User: The target is the Halobacterial output domain-containing protein from Haloarcula.
Target sequence: MSGTEDGGEVVDSVTEPYESITEVLVRAVSTASDCDPIDLPPLAETVDADVLEALFPAPDSDLTVSFEFAGMDIVLQSPATVYVQRVSLPE
Starting nanobody, numbered sequentially along the chain: QVQLQESGGGLVQAGDSLRLSCAASGRTFGINIMGWFRQAPGKEREFVAASDSVRYYPDSVKGRFTISRNNAKNTVYLQMNSLKPEDTAVYYCVASLDRNPRAFLENPEYNYWGQGTQVTVSS

This is the structural model for those sequences.
Amino acid sequence: MSGTEDGGEVVDSVTEPYESITEVLVRAVSTASDCDPIDLPPLAETVDADVLEALFPAPDSDLTVSFEFAGMDIVLQSPATVYVQRVSLPE
Amino acid sequence: QVQLQESGGGLVQAGDSLRLSCAASGRTFGINIMGWFRQAPGKEREFVAASDSVRYYPDSVKGRFTISRNNAKNTVYLQMNSLKPEDTAVYYCVASLDRNPRAFLENPEYNYWGQGTQVTVSS
């Protein structure tokens, strides 16, 4: 479909040791959805944040993690990049 | 204690698609992660895909393979698109009671394993 730079798509990365993958993920989804983070559904209802934080950053692996959250398609990619785009309508 | 049965393997042409299935039976209570590893002759086992509440893939299959799961039937599926000769391998269904995906990926010998199904992709 469309590239990562159109209106509902966000790319962000964990670049500092004090950042967590879940903080970057929520920030990216908030940006892509134009919603305040407090208004997003709880991430814990979709995925265990402790598990994601144990997996990422993953500088020595070639891991991709994929799921849907808050109406968005989420891809987490090693070492610690978050891709967010809107879920396509069923076709 | 947990039995895994793969199906759907076979011989296909490069560029074709194939769908593998794996059903778990026996003591399936508490299975948390299900997924797939593969092994080509003379090579080490390689992680292919896994699923719990999310889906995990290595770069080698990203965008081509999709894992899905039917928890009510304790069944996992692997849709393999755009197959290449280098995808030729025995594909093993793998299941874990541990909810930690790192253990699943890094210590796969502690998981339950099926007997494998052959996938052969000719050019």
């Amino acid at each position: 479909m469309s590239g990562t730079e159109d209106g509902g798509e966000v790319v962000d990365s964990v670049t500092e040791p004090y950042e967590s993958i879940t903080e970057v993920l929520v920030r990216a989804v908030s940006t892509a959805s134009d919603c305040d983070p407090i208004d997003l559904p709880p991430l814990a209802e979709t995925v265990d944040a402790d598990v994601l934080e144990a997996l990422f950053p993953a500088p020595d692996s070639d891991l991709t993690v994929s799921f849907e959250f808050a109406g968005m398609d989420i891809v987490l990619q090693s070492p610690a990049t978050v891709y967010v785009q809107r879920v396509s309508l069923p076709e | 204690q947990v039995q895994l049965q793969e199906s759907g393997g076979g011989l296909v042409q490069a560029g074709d698609s194939l769908r593998l299935s794996c059903a778990a039976s026996g003591r399936t209570f508490g299975i948390n992660i299900m997924g797939w590893f593969r092994q080509a002759p003379g090579k080490e086992r390689e992680f292919v895909a896994a699923s719990d509440s999310v889906r995990y893939y290595p770069d080698s299959v990203k965008g081509r393979f999709t894992i899905s799961r039917n928890n009510a039937k304790n069944t996992v599926y692997l849709q393999m698109n755009s197959l290449k000769p280098e995808d030729t391998a025995v594909y093993y269904c793998v299941a874990s009671l541990d909810r930690n995906p790192r253990a699943f990926l890094e210590n796969p010998e502690y998981n339950y394993w099926g007997q494998g199904t052959q996938v052969t992709v000719s050019s």
All structures and binding changes here are computed, not measured.

Do S to L at position 53 and V to A at position 54 make this binder stickier? In CDR2, S53 hydrogen-bonds to the backbone of target T46, while V54 rests against target V47, V65 and F67.

Expert: No, it is predicted to be far less sticky, with no reliable pose. Leucine cannot hydrogen-bond through its side chain and alanine offers less nonpolar surface, so either could be responsible.

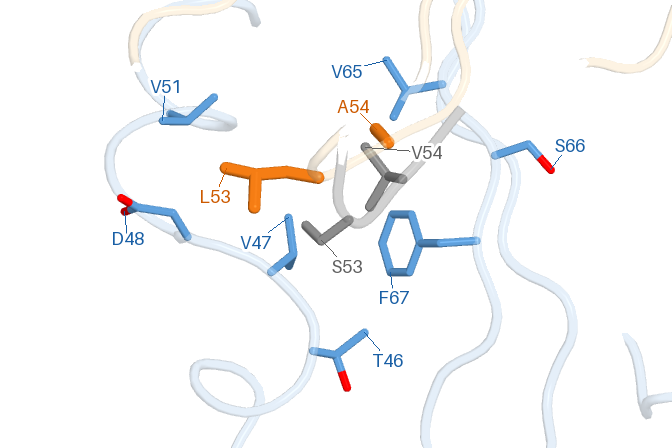
S to L at position 53 and V to A at position 54, overlaid on the earlier pose near target T46, V47 and F67, with old side chains gray, new ones orange and target residues blue. The close-ups each come from a single predicted structure, whose polar contacts are dashed; the text goes by what most predictions agree on, which may be fewer bonds.

User: Estimate how Y to F at position 56 affects binding. This CDR2 tyrosine lies against target L55, L63 and V65.

Expert: It is predicted to impair binding greatly, and the complex becomes uncertain. Only a hydroxyl is removed, and those nonpolar contacts don't explain the loss.

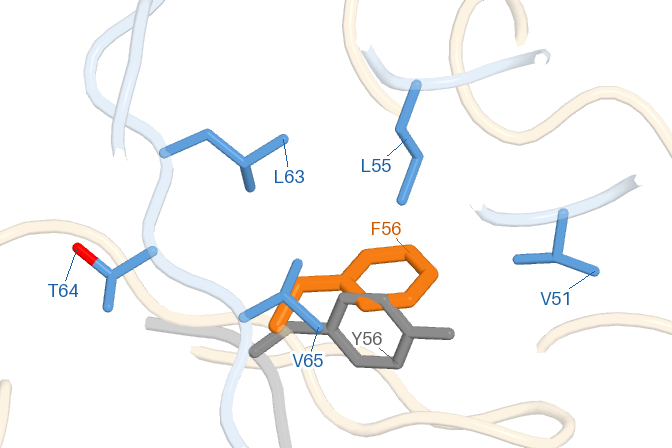
Y to F at position 56, near target L55, L63 and V65.

User: Does the variant with R to W at position 55 and P to A at position 101 lose affinity? R55 hydrogen-bonds to target S66 and forms a salt bridge with target E68. P101, in CDR3, touches target V51 and L55.

Expert: Yes, much predicted affinity is lost, and no dependable pose emerges. Tryptophan cannot form the salt bridge and alanine may loosen the loop, but their effects are inseparable here.

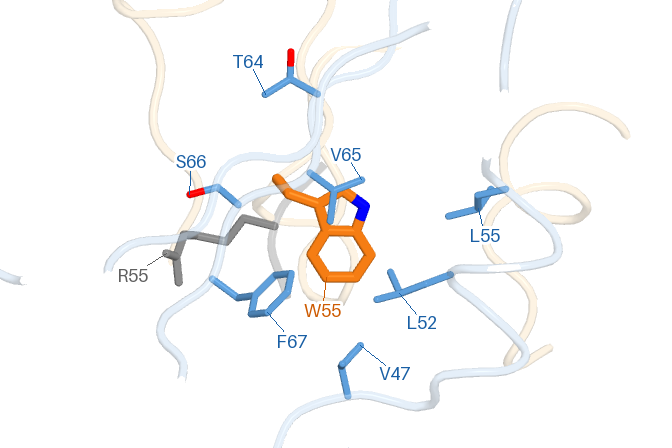
R to W at position 55, overlaid on the earlier pose near target S66 and F67.

User: Suppose I introduce only S to L at position 53, replacing the serine bonded to target T46. What happens to binding?

Expert: Predicted binding decreases sharply, leaving no trustworthy pose. The target's backbone here probably needs a hydrogen-bonding partner, which leucine's side chain cannot be.

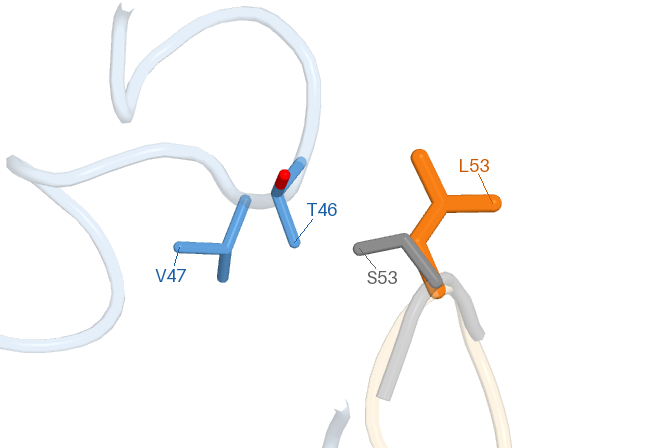
S to L at position 53, overlaid on the earlier pose near target T46 and V47.

User: Does V to G at position 54 make the binder stickier? The valine sits against target V47, V65 and F67.

Expert: No, it is modelled as far less sticky, without a settled pose. Glycine presumably leaves that hydrophobic patch unfilled and makes CDR2 floppier.

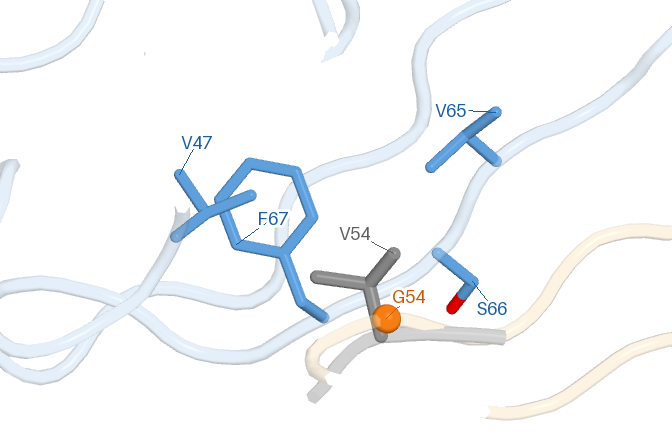
V to G at position 54, overlaid on the earlier pose near target V47, V65 and F67.

User: Estimate the effect of R to H at position 102, a CDR3 residue leaning on target L55.

Expert: It is expected to impair binding, and the pose is unclear. A short, rigid ring may follow the leucine's surface less well than a flexible chain.

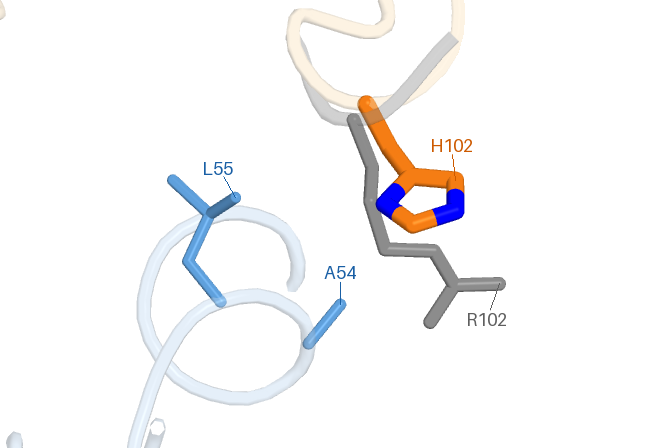
R to H at position 102, near target A54 and L55.

User: Is affinity lost with Y to R at position 57 and P to A at position 101? Y57 pairs backbone to backbone with target T64, and P101 contacts target V51 and L55.

Expert: Yes, the predicted loss is large, with no reliable pose. Both candidates carrying A101 fare poorly, which suggests the proline matters, though neither isolates it.

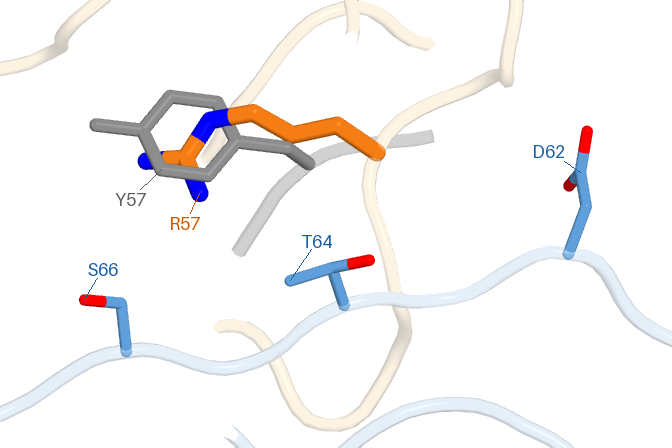
Y to R at position 57, overlaid on the earlier pose near target D62, T64 and S66.

User: What happens to binding with D to Q at position 59? This CDR2 aspartate touches target D62 and shares a backbone hydrogen bond with it, placing like charges close together.

Expert: Predicted binding increases, and this becomes the running best. Q59 keeps the backbone bond and packing, and adds a hydrogen bond to target Q77. The neutral amide probably helps by removing charge repulsion while remaining polar.

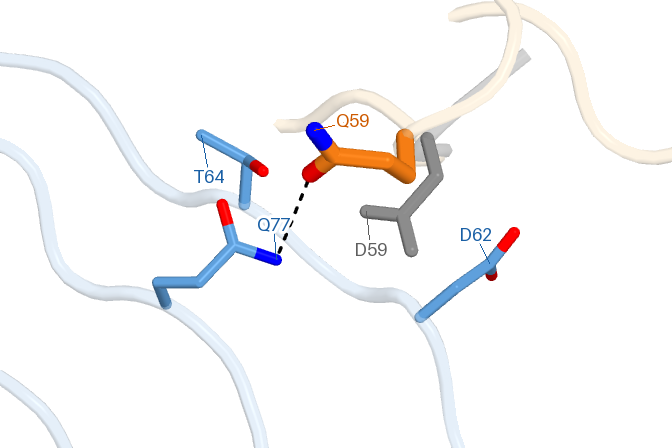
D to Q at position 59, near target D62, T64 and Q77.

User: Do Y to M at position 57 and N to G at position 111 make the running best stickier? Y57 bonds to the backbone of target T64, while N111, in CDR3, has no lasting target contact.

Expert: No, it is predicted to be far less sticky, with an unresolved pose. The contacts don't explain this, since methionine could keep a backbone bond.

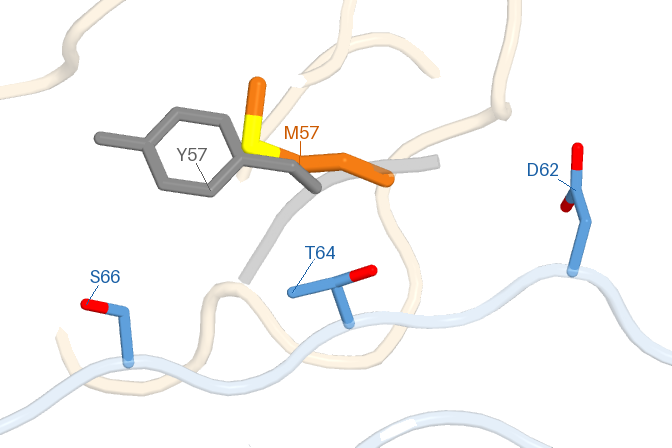
Y to M at position 57, overlaid on the earlier pose near target T64 and S66.

User: Estimate the combined effect of S to R at position 53, R to E at position 102 and N to G at position 111. S53 bonds to target T46. R102 now hydrogen-bonds to the backbone of target A54 and L55 and touches L55, while N111 makes no stable contact.

Expert: This is predicted to improve binding, and all three substitutions enter the running best. R53 hydrogen-bonds to the backbone of target A44, E45 and T46 and lies against T46. E102 keeps only the packing on target L55, G111 makes no stable contact, and binder K62 leaves target T64. Arginine's long reach and hydrogen-bond donors plausibly suit backbone carbonyls in that helix, but no substitution can take sole credit.

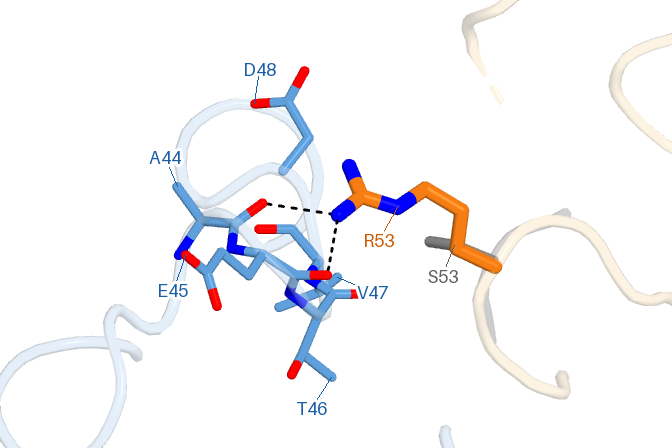
S to R at position 53, near target A44, E45 and T46.

User: Does the variant with Y to R at position 56 lose affinity? The tyrosine covers target L55, L63 and V65.

Expert: Yes, predicted affinity drops steeply, and no convincing pose remains. A charge probably sits badly among these hydrophobic residues, although the phenylalanine result shows that being nonpolar is not enough.

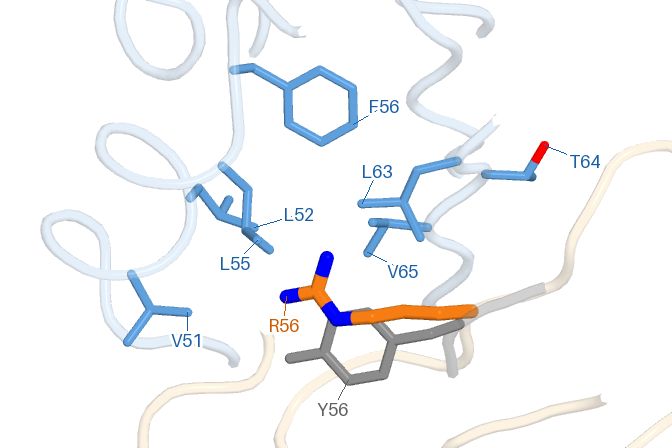
Y to R at position 56, overlaid on the earlier pose near target L55, L63 and V65.

User: Suppose I introduce F to S at position 29 and Y to M at position 57. F29, in CDR1, has no persistent target contact, and Y57 pairs with target T64. What happens?

Expert: Computed binding increases, and both substitutions join the running best. S29 makes no stable contact, while M57 keeps the backbone pairing and adds further hydrogen bonding to target T64. Binder Q59 and K62 now touch T64, and K62 also reaches target V75. However, binder R55 loses a hydrogen bond to target S66, and Q59 loses its bond to target Q77. The fit around T64 may be closer, but M57 also appeared in a much poorer candidate, so its effect may depend on the surrounding sequence.

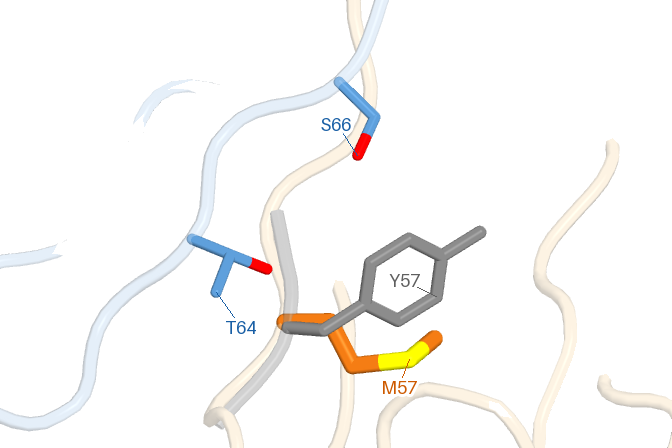
Y to M at position 57, near target T64 and S66.

User: Do Y to K at position 56 and E to F at position 102 make it stickier? Both old residues touch target L55, and Y56 also meets target V65.

Expert: No, it is expected to be far less sticky, with no credible pose. Lysine may repeat arginine's mismatch at position 56, though the phenylalanine could contribute.

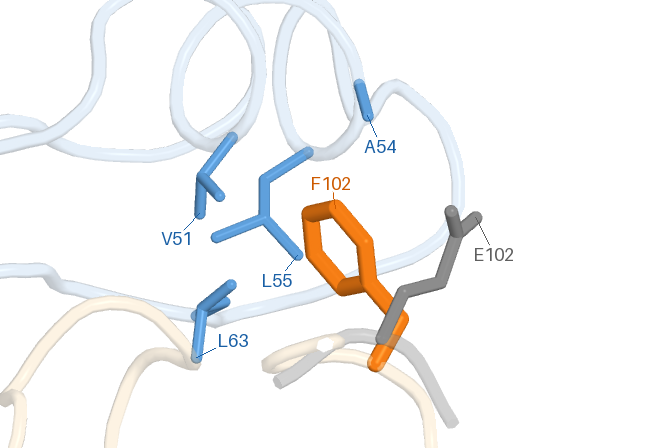
E to F at position 102, overlaid on the earlier pose near target A54 and L55.

User: Estimate the effect of R to Y at position 53, Q to N at position 59 and P to D at position 101. R53 bonds to the backbone of target A44, E45 and T46, Q59 contacts target D62 and T64, and P101 touches target V51.

Expert: The combination is predicted to impair binding severely, and the pose is undetermined. Tyrosine cannot match arginine's hydrogen bonding, asparagine has less reach, and aspartate puts charge beside a valine. Any of these could matter.

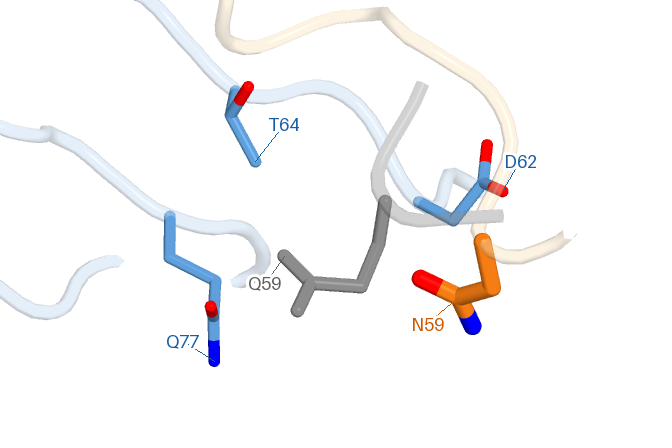
Q to N at position 59, overlaid on the earlier pose near target D62, T64 and Q77.

User: Is affinity lost with R to Q at position 55, M to Y at position 57 and P to K at position 58? R55 pairs with and rests on target S66, M57 bonds to target T64, and P58 only grazes target D62 and L63.

Expert: Yes, predicted affinity falls. The backbone pairings survive and K58 forms a salt bridge with target D62, but Q55 no longer packs against S66 and Y57 lacks the extra bond to T64. Binder Q59 shifts from target T64 to Q77. The salt bridge apparently cannot offset a looser fit along the strand or the loss of proline's rigidity.

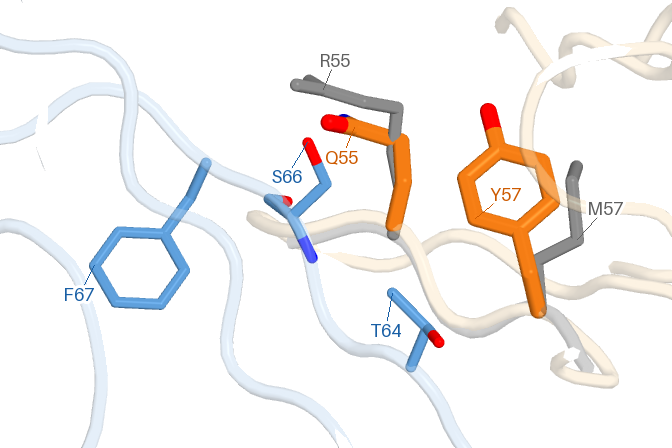
R to Q at position 55 and M to Y at position 57, near target T64, S66 and F67.

User: What happens to binding with V to H at position 54, replacing the valine nestled against target V47, V65 and F67?

Expert: Modelled binding decreases greatly, with no secure pose. Histidine is larger and more polar. Since glycine also fares badly, the patch seems to need a compact hydrophobic side chain.

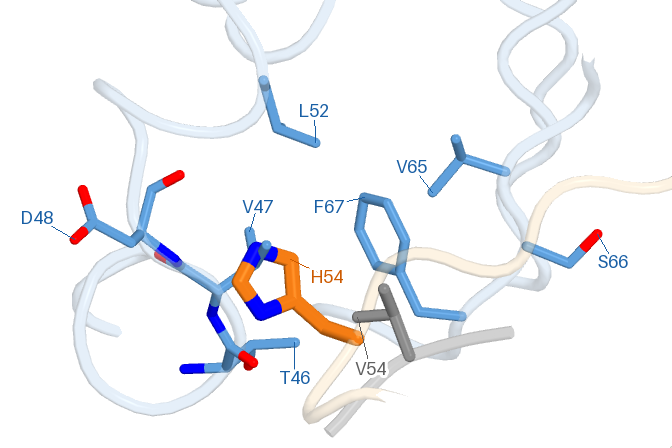
V to H at position 54, overlaid on the earlier pose near target V47, V65 and F67.

User: Do M to F at position 57 and P to W at position 101 make the binder stickier? M57 bonds to target T64, and P101 meets target V51.

Expert: No, it is predicted to be far less sticky, and its placement is uncertain. Bulky tryptophan could crowd target V51, though neither substitution is tested alone.

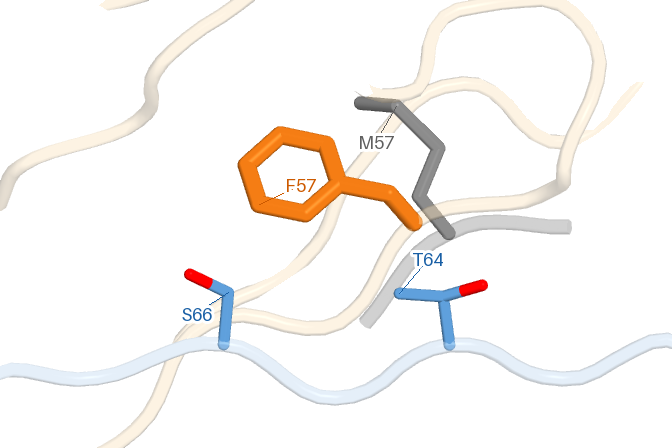
M to F at position 57, overlaid on the earlier pose near target T64 and S66.

User: Which design is best overall, and what does this target want?

Expert: The best carries S29, R53, M57, Q59, E102 and G111. It is predicted to bind far better than the start, with a confidently modelled interface.
Final sequence: QVQLQESGGGLVQAGDSLRLSCAASGRTSGINIMGWFRQAPGKEREFVAASDRVRYMPQSVKGRFTISRNNAKNTVYLQMNSLKPEDTAVYYCVASLDRNPEAFLENPEYGYWGQGTQVTVSS

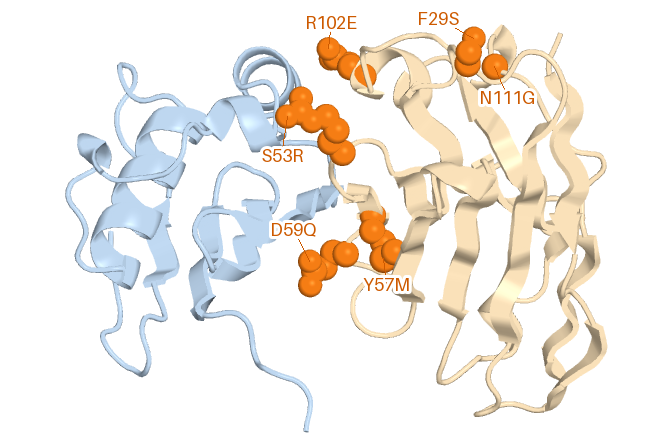
The whole final complex, with the target pale blue, the binder pale orange and side chains that differ from the start as orange spheres.

The predictions favor a CDR2 whose R55, M57 and Q59 pair through their backbones with target S66, T64 and D62. They favor a hydrogen-bond donor at binder position 53, with arginine in the best design, and neutral glutamine at 59. Compact V54 suits target V47, V65 and F67, while the patch at target L55 and V65 prefers tyrosine at 56 over every replacement tried.

Around this core, binder P101, E102 and L105 cover target V51, L55 and L63, respectively, and framework K62 touches target T64 and V75. Proline at 101 looks worth keeping, though it is never changed alone. The predictions argue against leucine at 53, glycine or histidine at 54, positive charge or even hydroxyl removal at 56, histidine at 102, and a negative charge at 59 facing target D62.